Researcher: The target is a DUF4160 domain-containing protein, with this sequence: MPTVQQIPGPYRLYFYSFDCTEPPHVHVQRERMVCKFWLDPLMLCDNHGFTPHELRKIRHLIERYNDHIMEAWYEHCGETPDYD

The starting minibinder is: MKMEETKEYKEFMKKYRELQKKHGKKIGGVSFHLEPDGRLIPNFVAKDAEAFDELADIAEEFIEKYLKKLKELKQ

Predicted complex (target, then binder):
């Protein structure tokens, strides 16, 4: 599972190898808690254990580092449309 | 006790309906489930920051109130 590097805080952001058939998204983990966010539009998909306060923090984190996370997604999954 | 029948849940739903009116399609739904360890965990759909933050606020308020009620009933 590739981990998105250089994201501050206690969260691990990562992708599964088989997720590349879906729209861009990121998995977020802290301890035993995990959630999934779609990246475009930024939208909570699934949540296992995070409180609303933590989900807000996670959404802000993803929003702040969106370009970095999107770049990591395309590096992981290969190229999508070559320009826009 | 059913969560949906509590005063706390009814208050949440009132606020949630107001948010649905305010934000329209940007709010797609909300649910709660009780974990075996006693945490009440939300899942919800909100398509922008304002909708997300407001929905998260009322969900947090509900969770706190409901869990306090459950603790009081155990005593």
């Amino acid at each position: 599972m590739p981990t998105v590097q250089q994201i501050p805080g206690p969260y691990r952001l990562y992708f599964y190898s088989f997720d590349c058939t879906e729209p861009p998204h990121v998995h977020v983990q802290r301890e035993r808690m995990v959630c999934k966010f779609w990246l475009d539009p930024l939208m909570l998909c699934d949540n296992h254990g995070f409180t609303p306060h933590e989900l807000r923090k996670i959404r802000h984190l993803i929003e702040r580092y969106n370009d970095h996370i999107m770049e990591a997604w395309y590096e992981h999954c290969g190229e999508t449309p070559d320009y826009d | 006790m059913k969560m949906e029948e509590t005063k706390e849940y009814k208050e949440f739903m009132k606020k949630y309906r107001e948010l649905q009116k305010k934000h329209g399609k940007k709010i797609g739904g909300v649910s709660f489930h009780l974990e075996p360890d006693g945490r009440l965990i939300p899942n919800f759909v909100a398509k922008d920051a304002e909708a997300f933050d407001e929905l998260a606020d009322i969900a947090e308020e509900f969770i706190e109130k409901y869990l306090k009620k459950l603790k009081e009933l155990k005593q």

Modeller: All structures and substitution effects here are inferred from computational predictions, not measured.

Researcher: Is binding impaired by F to N at position 44 of the binder?

Modeller: Yes, it is predicted to be impaired. This replaces an aromatic ring on strand 2 with a small polar amide, which generally suits a strand less well. Neither design can be placed reliably on the target, so contacts offer no explanation. The starting design remains the running best.

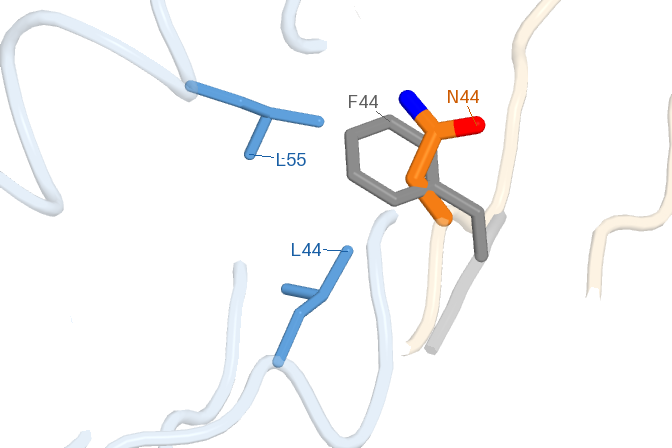
F to N at binder position 44, with the old side chain gray, the new one orange, and target L44 and L55 blue. These views use one predicted model apiece and draw its polar contacts as dashes; the text follows the consensus of the predictions, so the two can differ.

Researcher: What's A to E at position 49 likely to do to binding?

Modeller: Likely nothing. Binder helix 2 gains a negative charge, but how the chains meet is still uncertain, and the substitution is not kept.

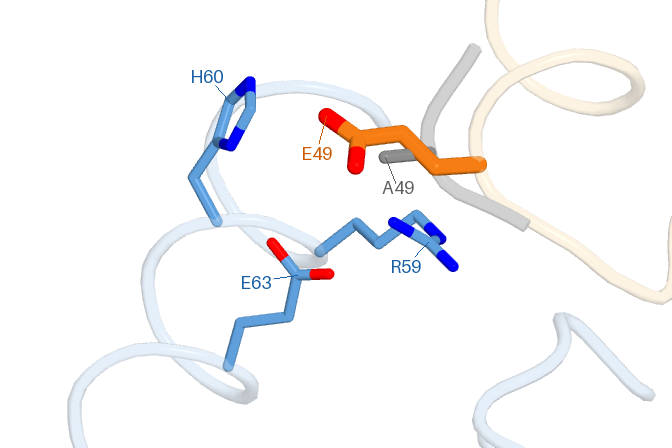
A to E at binder position 49, with target R59, H60 and E63.

Researcher: Is N to V at position 43, together with K to E at position 47, deleterious to binding?

Modeller: Yes, deleterious in the prediction. Binder strand 2 gains a branched hydrophobic residue, and a loop charge is reversed. There is no dependable docking to interpret, and the two effects cannot be separated.

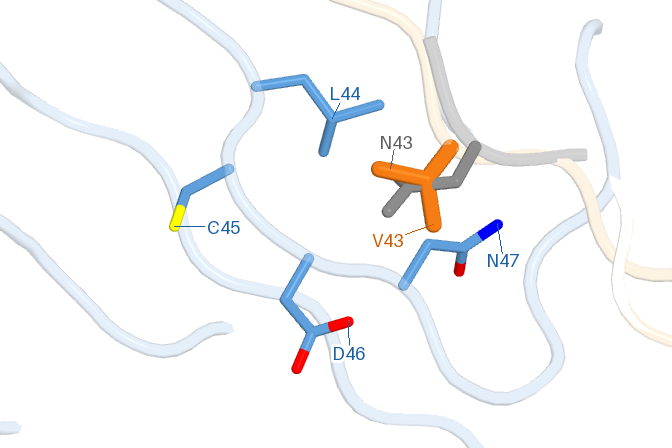
N to V at binder position 43, with target L44, C45, D46 and N47.

Researcher: What verdict would you give P to Q at position 42?

Modeller: Unfavourable; predicted binding goes down. Glutamine removes proline's backbone constraint in binder strand 2. That might matter, but the complex remains too uncertain to say.

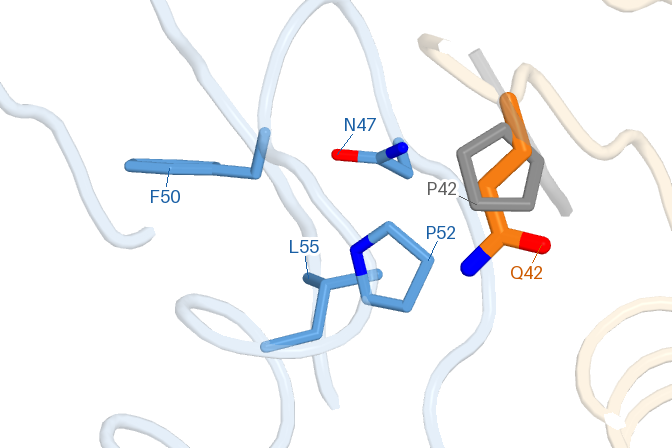
P to Q at binder position 42, with target N47, F50, P52 and L55.

Researcher: Assess whether A to P at position 49 is likely to gain or lose affinity.

Modeller: Likely to lose affinity. There are no trustworthy contacts to compare. Since glutamate is tolerated here, proline's restricted backbone may be what binder helix 2 accommodates poorly.

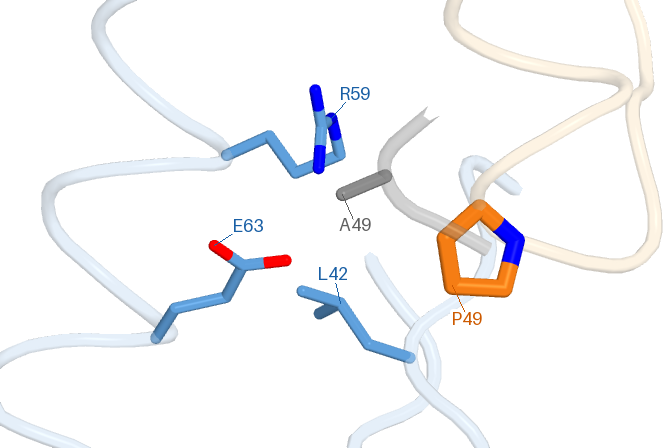
A to P at binder position 49, with target L42, R59 and E63.

Researcher: Is binding impaired by E to T at position 60 plus I to K at position 63?

Modeller: Yes, modelled binding is impaired. Both sit in binder helix 2, where threonine is a poorer helix former and lysine puts a charge in place of a hydrophobic group. Either could contribute, but the binding geometry is unresolved. The start is still the running best.

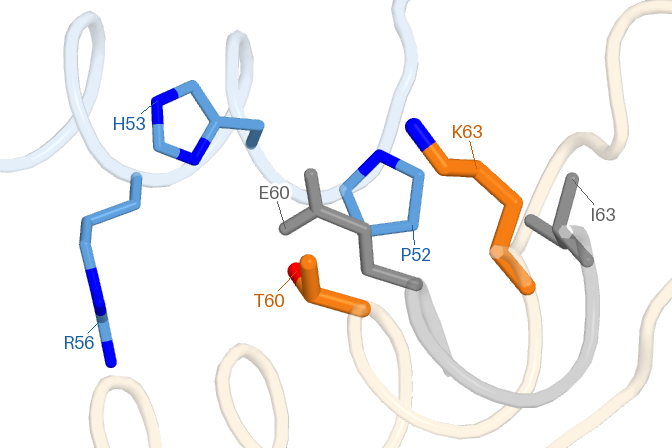
E to T at binder position 60 and I to K at position 63, with target P52, H53 and R56.

Researcher: What's Y to K at position 16 likely to do to binding?

Modeller: Likely enhance it, and this becomes the running best. The binder now takes a definite position on the target. Yet its K16, in helix 1, makes no consistent contact there, so contacts don't explain the gain. Exchanging the ring for a flexible, charged chain may act indirectly through the binder's fold.

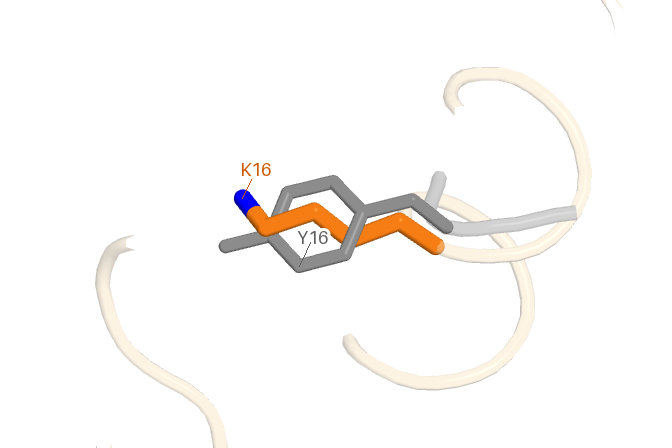
Y to K at binder position 16, with no target residue near enough to draw.

Researcher: On that background, is F to W at position 52 deleterious to binding?

Modeller: Yes, it is predicted to be strongly deleterious. Binder F52, in helix 2, nestles against target F37, L55, R56 and R59. With tryptophan, the binder no longer docks reliably. I infer that this site suits a phenyl ring and has trouble fitting a larger one.

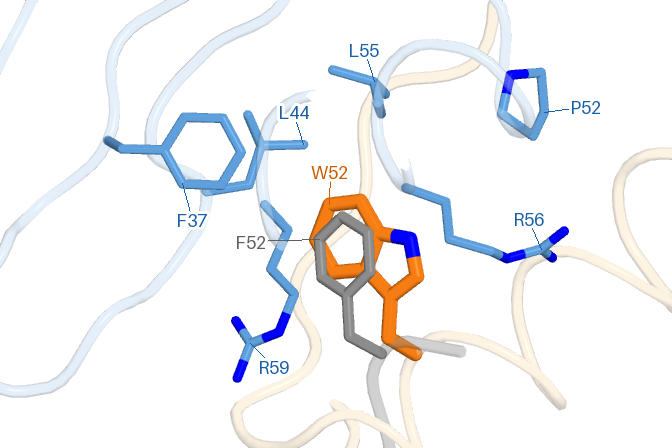
F to W at binder position 52, with target F37, L44, P52, L55, R56 and R59.

Researcher: What verdict would you give P to L at position 42?

Modeller: Unfavourable; computed binding goes down. Binder P42 makes a backbone hydrogen bond to target N47 and rests against target P52, while leucine leaves the arrangement uncertain. As glutamine also loses ground, proline's compact, rigid shape may count for more than hydrophobicity.

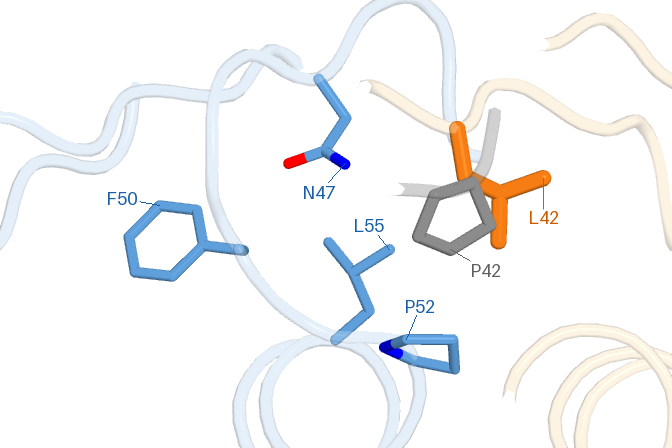
P to L at binder position 42, with target N47, F50, P52 and L55.

Researcher: Assess whether D to V at position 37 with F to N at position 52 is likely to gain or lose affinity.

Modeller: Likely to lose a great deal. Binder D37 is a loop residue with no lasting target contact, whereas F52 lies against target F37, L55, R56 and R59. The new design has no clear placement. Losing the ring is the more plausible cause, though the paired substitutions leave that unproven.

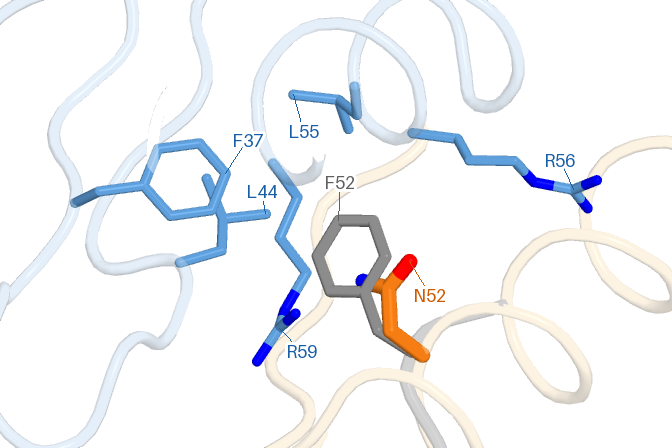
F to N at binder position 52, overlaid on the earlier design's pose, with target F37, L44, L55, R56 and R59.

Researcher: Is binding impaired by A to L at position 59 plus K to S at position 74?

Modeller: Not at all; predicted binding is greatly enhanced. Both are in binder helix 2. A59 only grazes target P52, while leucine reaches far enough to sit against its nonpolar ring. Binder position 74 has no persistent target contact before or after. Better hydrophobic packing is a reasonable inference, but neither substitution is tested alone. Both join K16 in the running best.

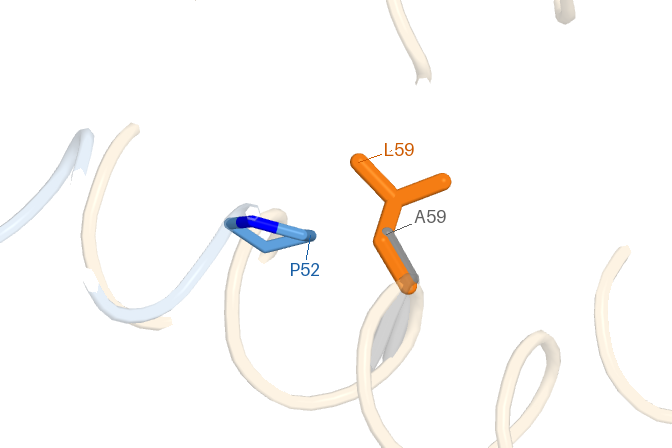
A to L at binder position 59, with target P52.

Researcher: What are N to I at position 43 and D to E at position 53 likely to do to binding?

Modeller: Likely diminish it. On binder strand 2, N43 lies against target D46, whereas isoleucine meets target N47. In helix 2, binder E53 keeps aspartate's packing and salt bridge with target R56, loses the backbone hydrogen bond to it, and gains a hydrogen bond to target H60. Binder E60 also gains a salt bridge to R56. These mixed changes don't readily explain the decline.

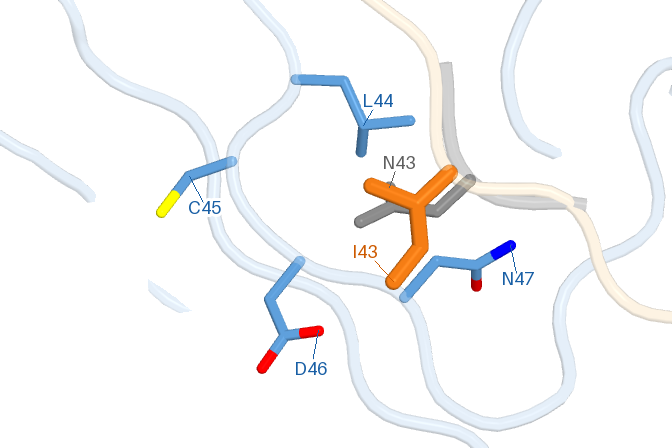
N to I at binder position 43, with target L44, C45, D46 and N47.

Researcher: Is P to W at position 42 deleterious to binding?

Modeller: Yes, severely so in the prediction. Proline's backbone bond to target N47 and its contact with target P52 give way to an ill-defined complex. Glutamine, leucine and tryptophan all fare worse, suggesting that this spot needs proline's small size, its backbone constraint, or both.

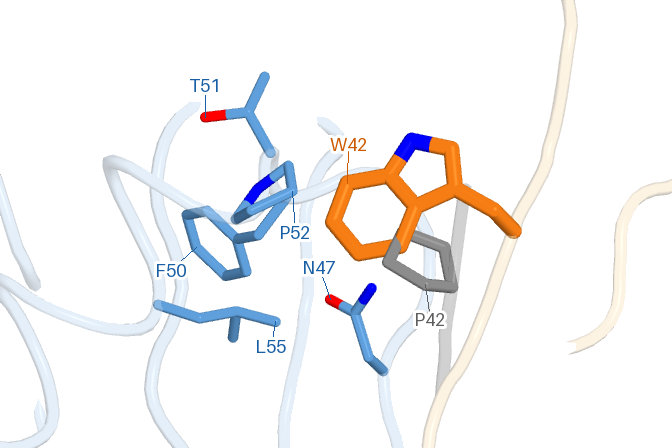
P to W at binder position 42, with target N47, F50, T51, P52 and L55.

Researcher: What verdict would you give D to Q at position 48?

Modeller: Unfavourable; expected binding goes down. Binder D48, in a loop, brushes target R59, while glutamine makes no regular target contact. Removing a negative charge near arginine may cost something, but binder D53 gains a salt bridge to that same R59, so the contacts are inconclusive.

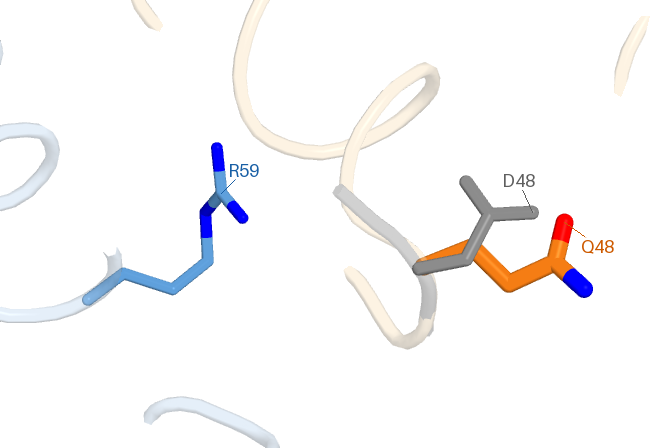
D to Q at binder position 48, with target R59.

Researcher: Assess whether F to V at position 44 is likely to gain or lose affinity.

Modeller: Likely to lose it heavily. Binder F44 presses against target L44 and L55, and with valine no reliable complex emerges. Valine is hydrophobic and suits strands, but is probably too short to cover those leucines as the ring does.

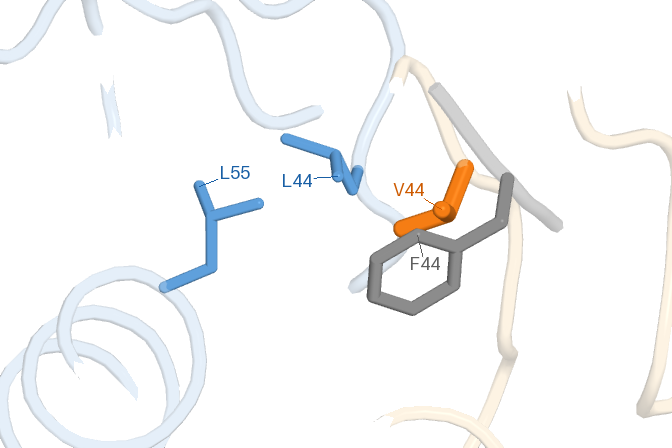
F to V at binder position 44, with target L44 and L55.

Researcher: Is binding impaired by N to M at position 43 with E to F at position 60?

Modeller: Yes, predicted binding is badly impaired. In the running best, binder N43 contacts target D46 and binder E60 contacts target P52. With larger hydrophobic residues at both sites, the docking becomes doubtful. Either might crowd the interface or remove useful polarity.

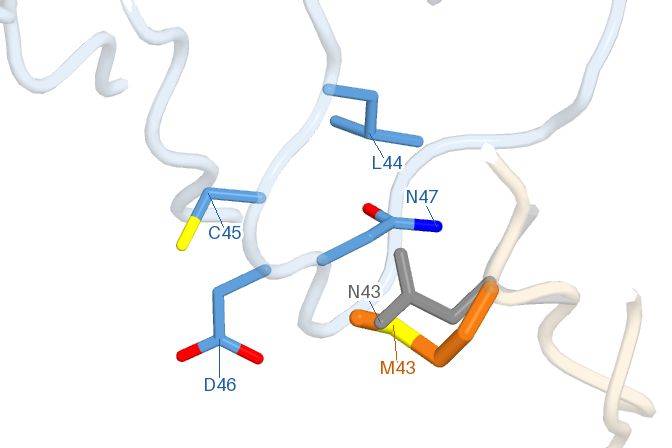
N to M at binder position 43, with target L44, C45, D46 and N47.

Researcher: What are R to H at position 39 and F to R at position 44 likely to do to binding?

Modeller: Likely diminish it sharply. On binder strand 2, R39 hydrogen-bonds to the backbone of target G49, and F44 covers target L44 and L55. The new design cannot be positioned with confidence. A charge against those leucines would plausibly be costly, though the shorter histidine may contribute too.

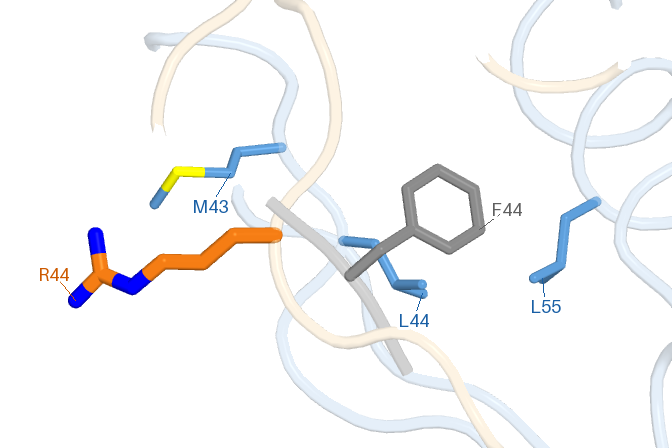
F to R at binder position 44, with target M43, L44 and L55.

Researcher: Is I to Y at position 41 deleterious to binding?

Modeller: No; it is predicted to be highly advantageous, and it enters the running best. On binder strand 2, isoleucine meets target G49, while tyrosine extends across N47, H48 and G49. Binder N43 gains contact with target N47, and binder E60 gains a hydrogen bond to the backbone of target H53.

In exchange, binder R39 loses its hydrogen bond to target G49, and binder D53 loses its backbone hydrogen bond and salt bridge with target R56. A broad, flat ring seems to fit this stretch well enough to outweigh those losses.

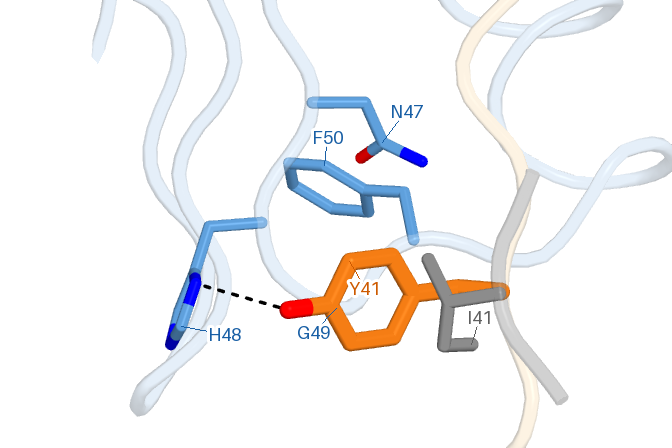
I to Y at binder position 41, with target N47, H48, G49 and F50.

Researcher: What verdict would you give F to L at position 44 with E to M at position 60?

Modeller: Very unfavourable; computed binding drops steeply. Binder F44 normally meets target L44 and L55, while binder E60 lies against target P52 and bonds to the H53 backbone. The new design has no settled arrangement. Leucine lacks the ring and methionine the carboxylate, and either loss could be responsible.

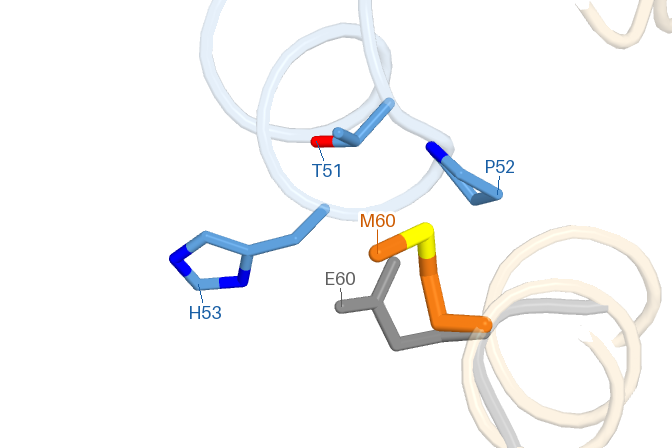
E to M at binder position 60, overlaid on the earlier design's pose, with target T51, P52 and H53.

Researcher: Which design is best overall?

Modeller: The one carrying Y to K at position 16, I to Y at position 41, A to L at position 59 and K to S at position 74. It has a confidently modelled interface and is predicted to bind far better than the start.

Its sequence is: MKMEETKEYKEFMKKKRELQKKHGKKIGGVSFHLEPDGRLYPNFVAKDAEAFDELADILEEFIEKYLKKLKELSQ

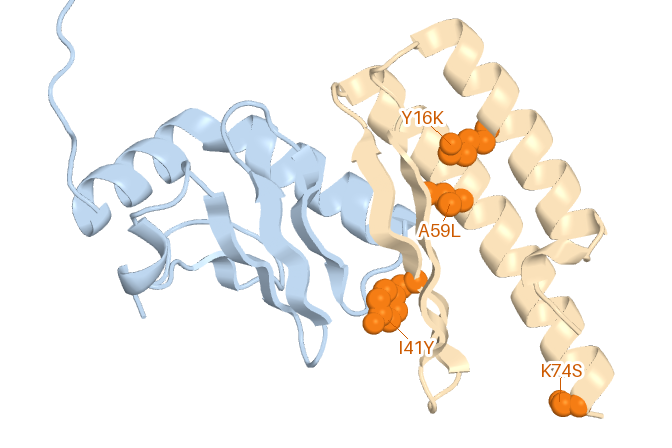
The whole final complex, with the target pale blue, the binder pale orange, and side chains that differ from the start as orange spheres.

Researcher: What does this target want from a binder?

Modeller: The predictions favour a strand and a helix working together. On binder strand 2, they favour tyrosine at 41 across target N47, H48 and G49, proline at 42 against target N47 and P52, and phenylalanine at 44 over target L44 and L55. Binder N43 contacts target D46 and hydrogen-bonds to the N47 backbone, and K47 in the following binder loop meets target M43.

On binder helix 2, they favour phenylalanine at 52 against target F37, L55, R56 and R59. Binder A56, L59, E60 and I63 form a largely nonpolar surround for target P52. Acidic residues face target R56, with binder D53 lying against it and D57 forming a salt bridge. Away from the interface, lysine is preferred to tyrosine at binder position 16.

The predictions argue against replacing binder P42, enlarging F52, exchanging F44 for something small or polar, putting glutamine at 48, or putting proline at 49. Hydrophobic replacements for binder N43 and E60 also look unpromising, although that evidence comes only from paired substitutions.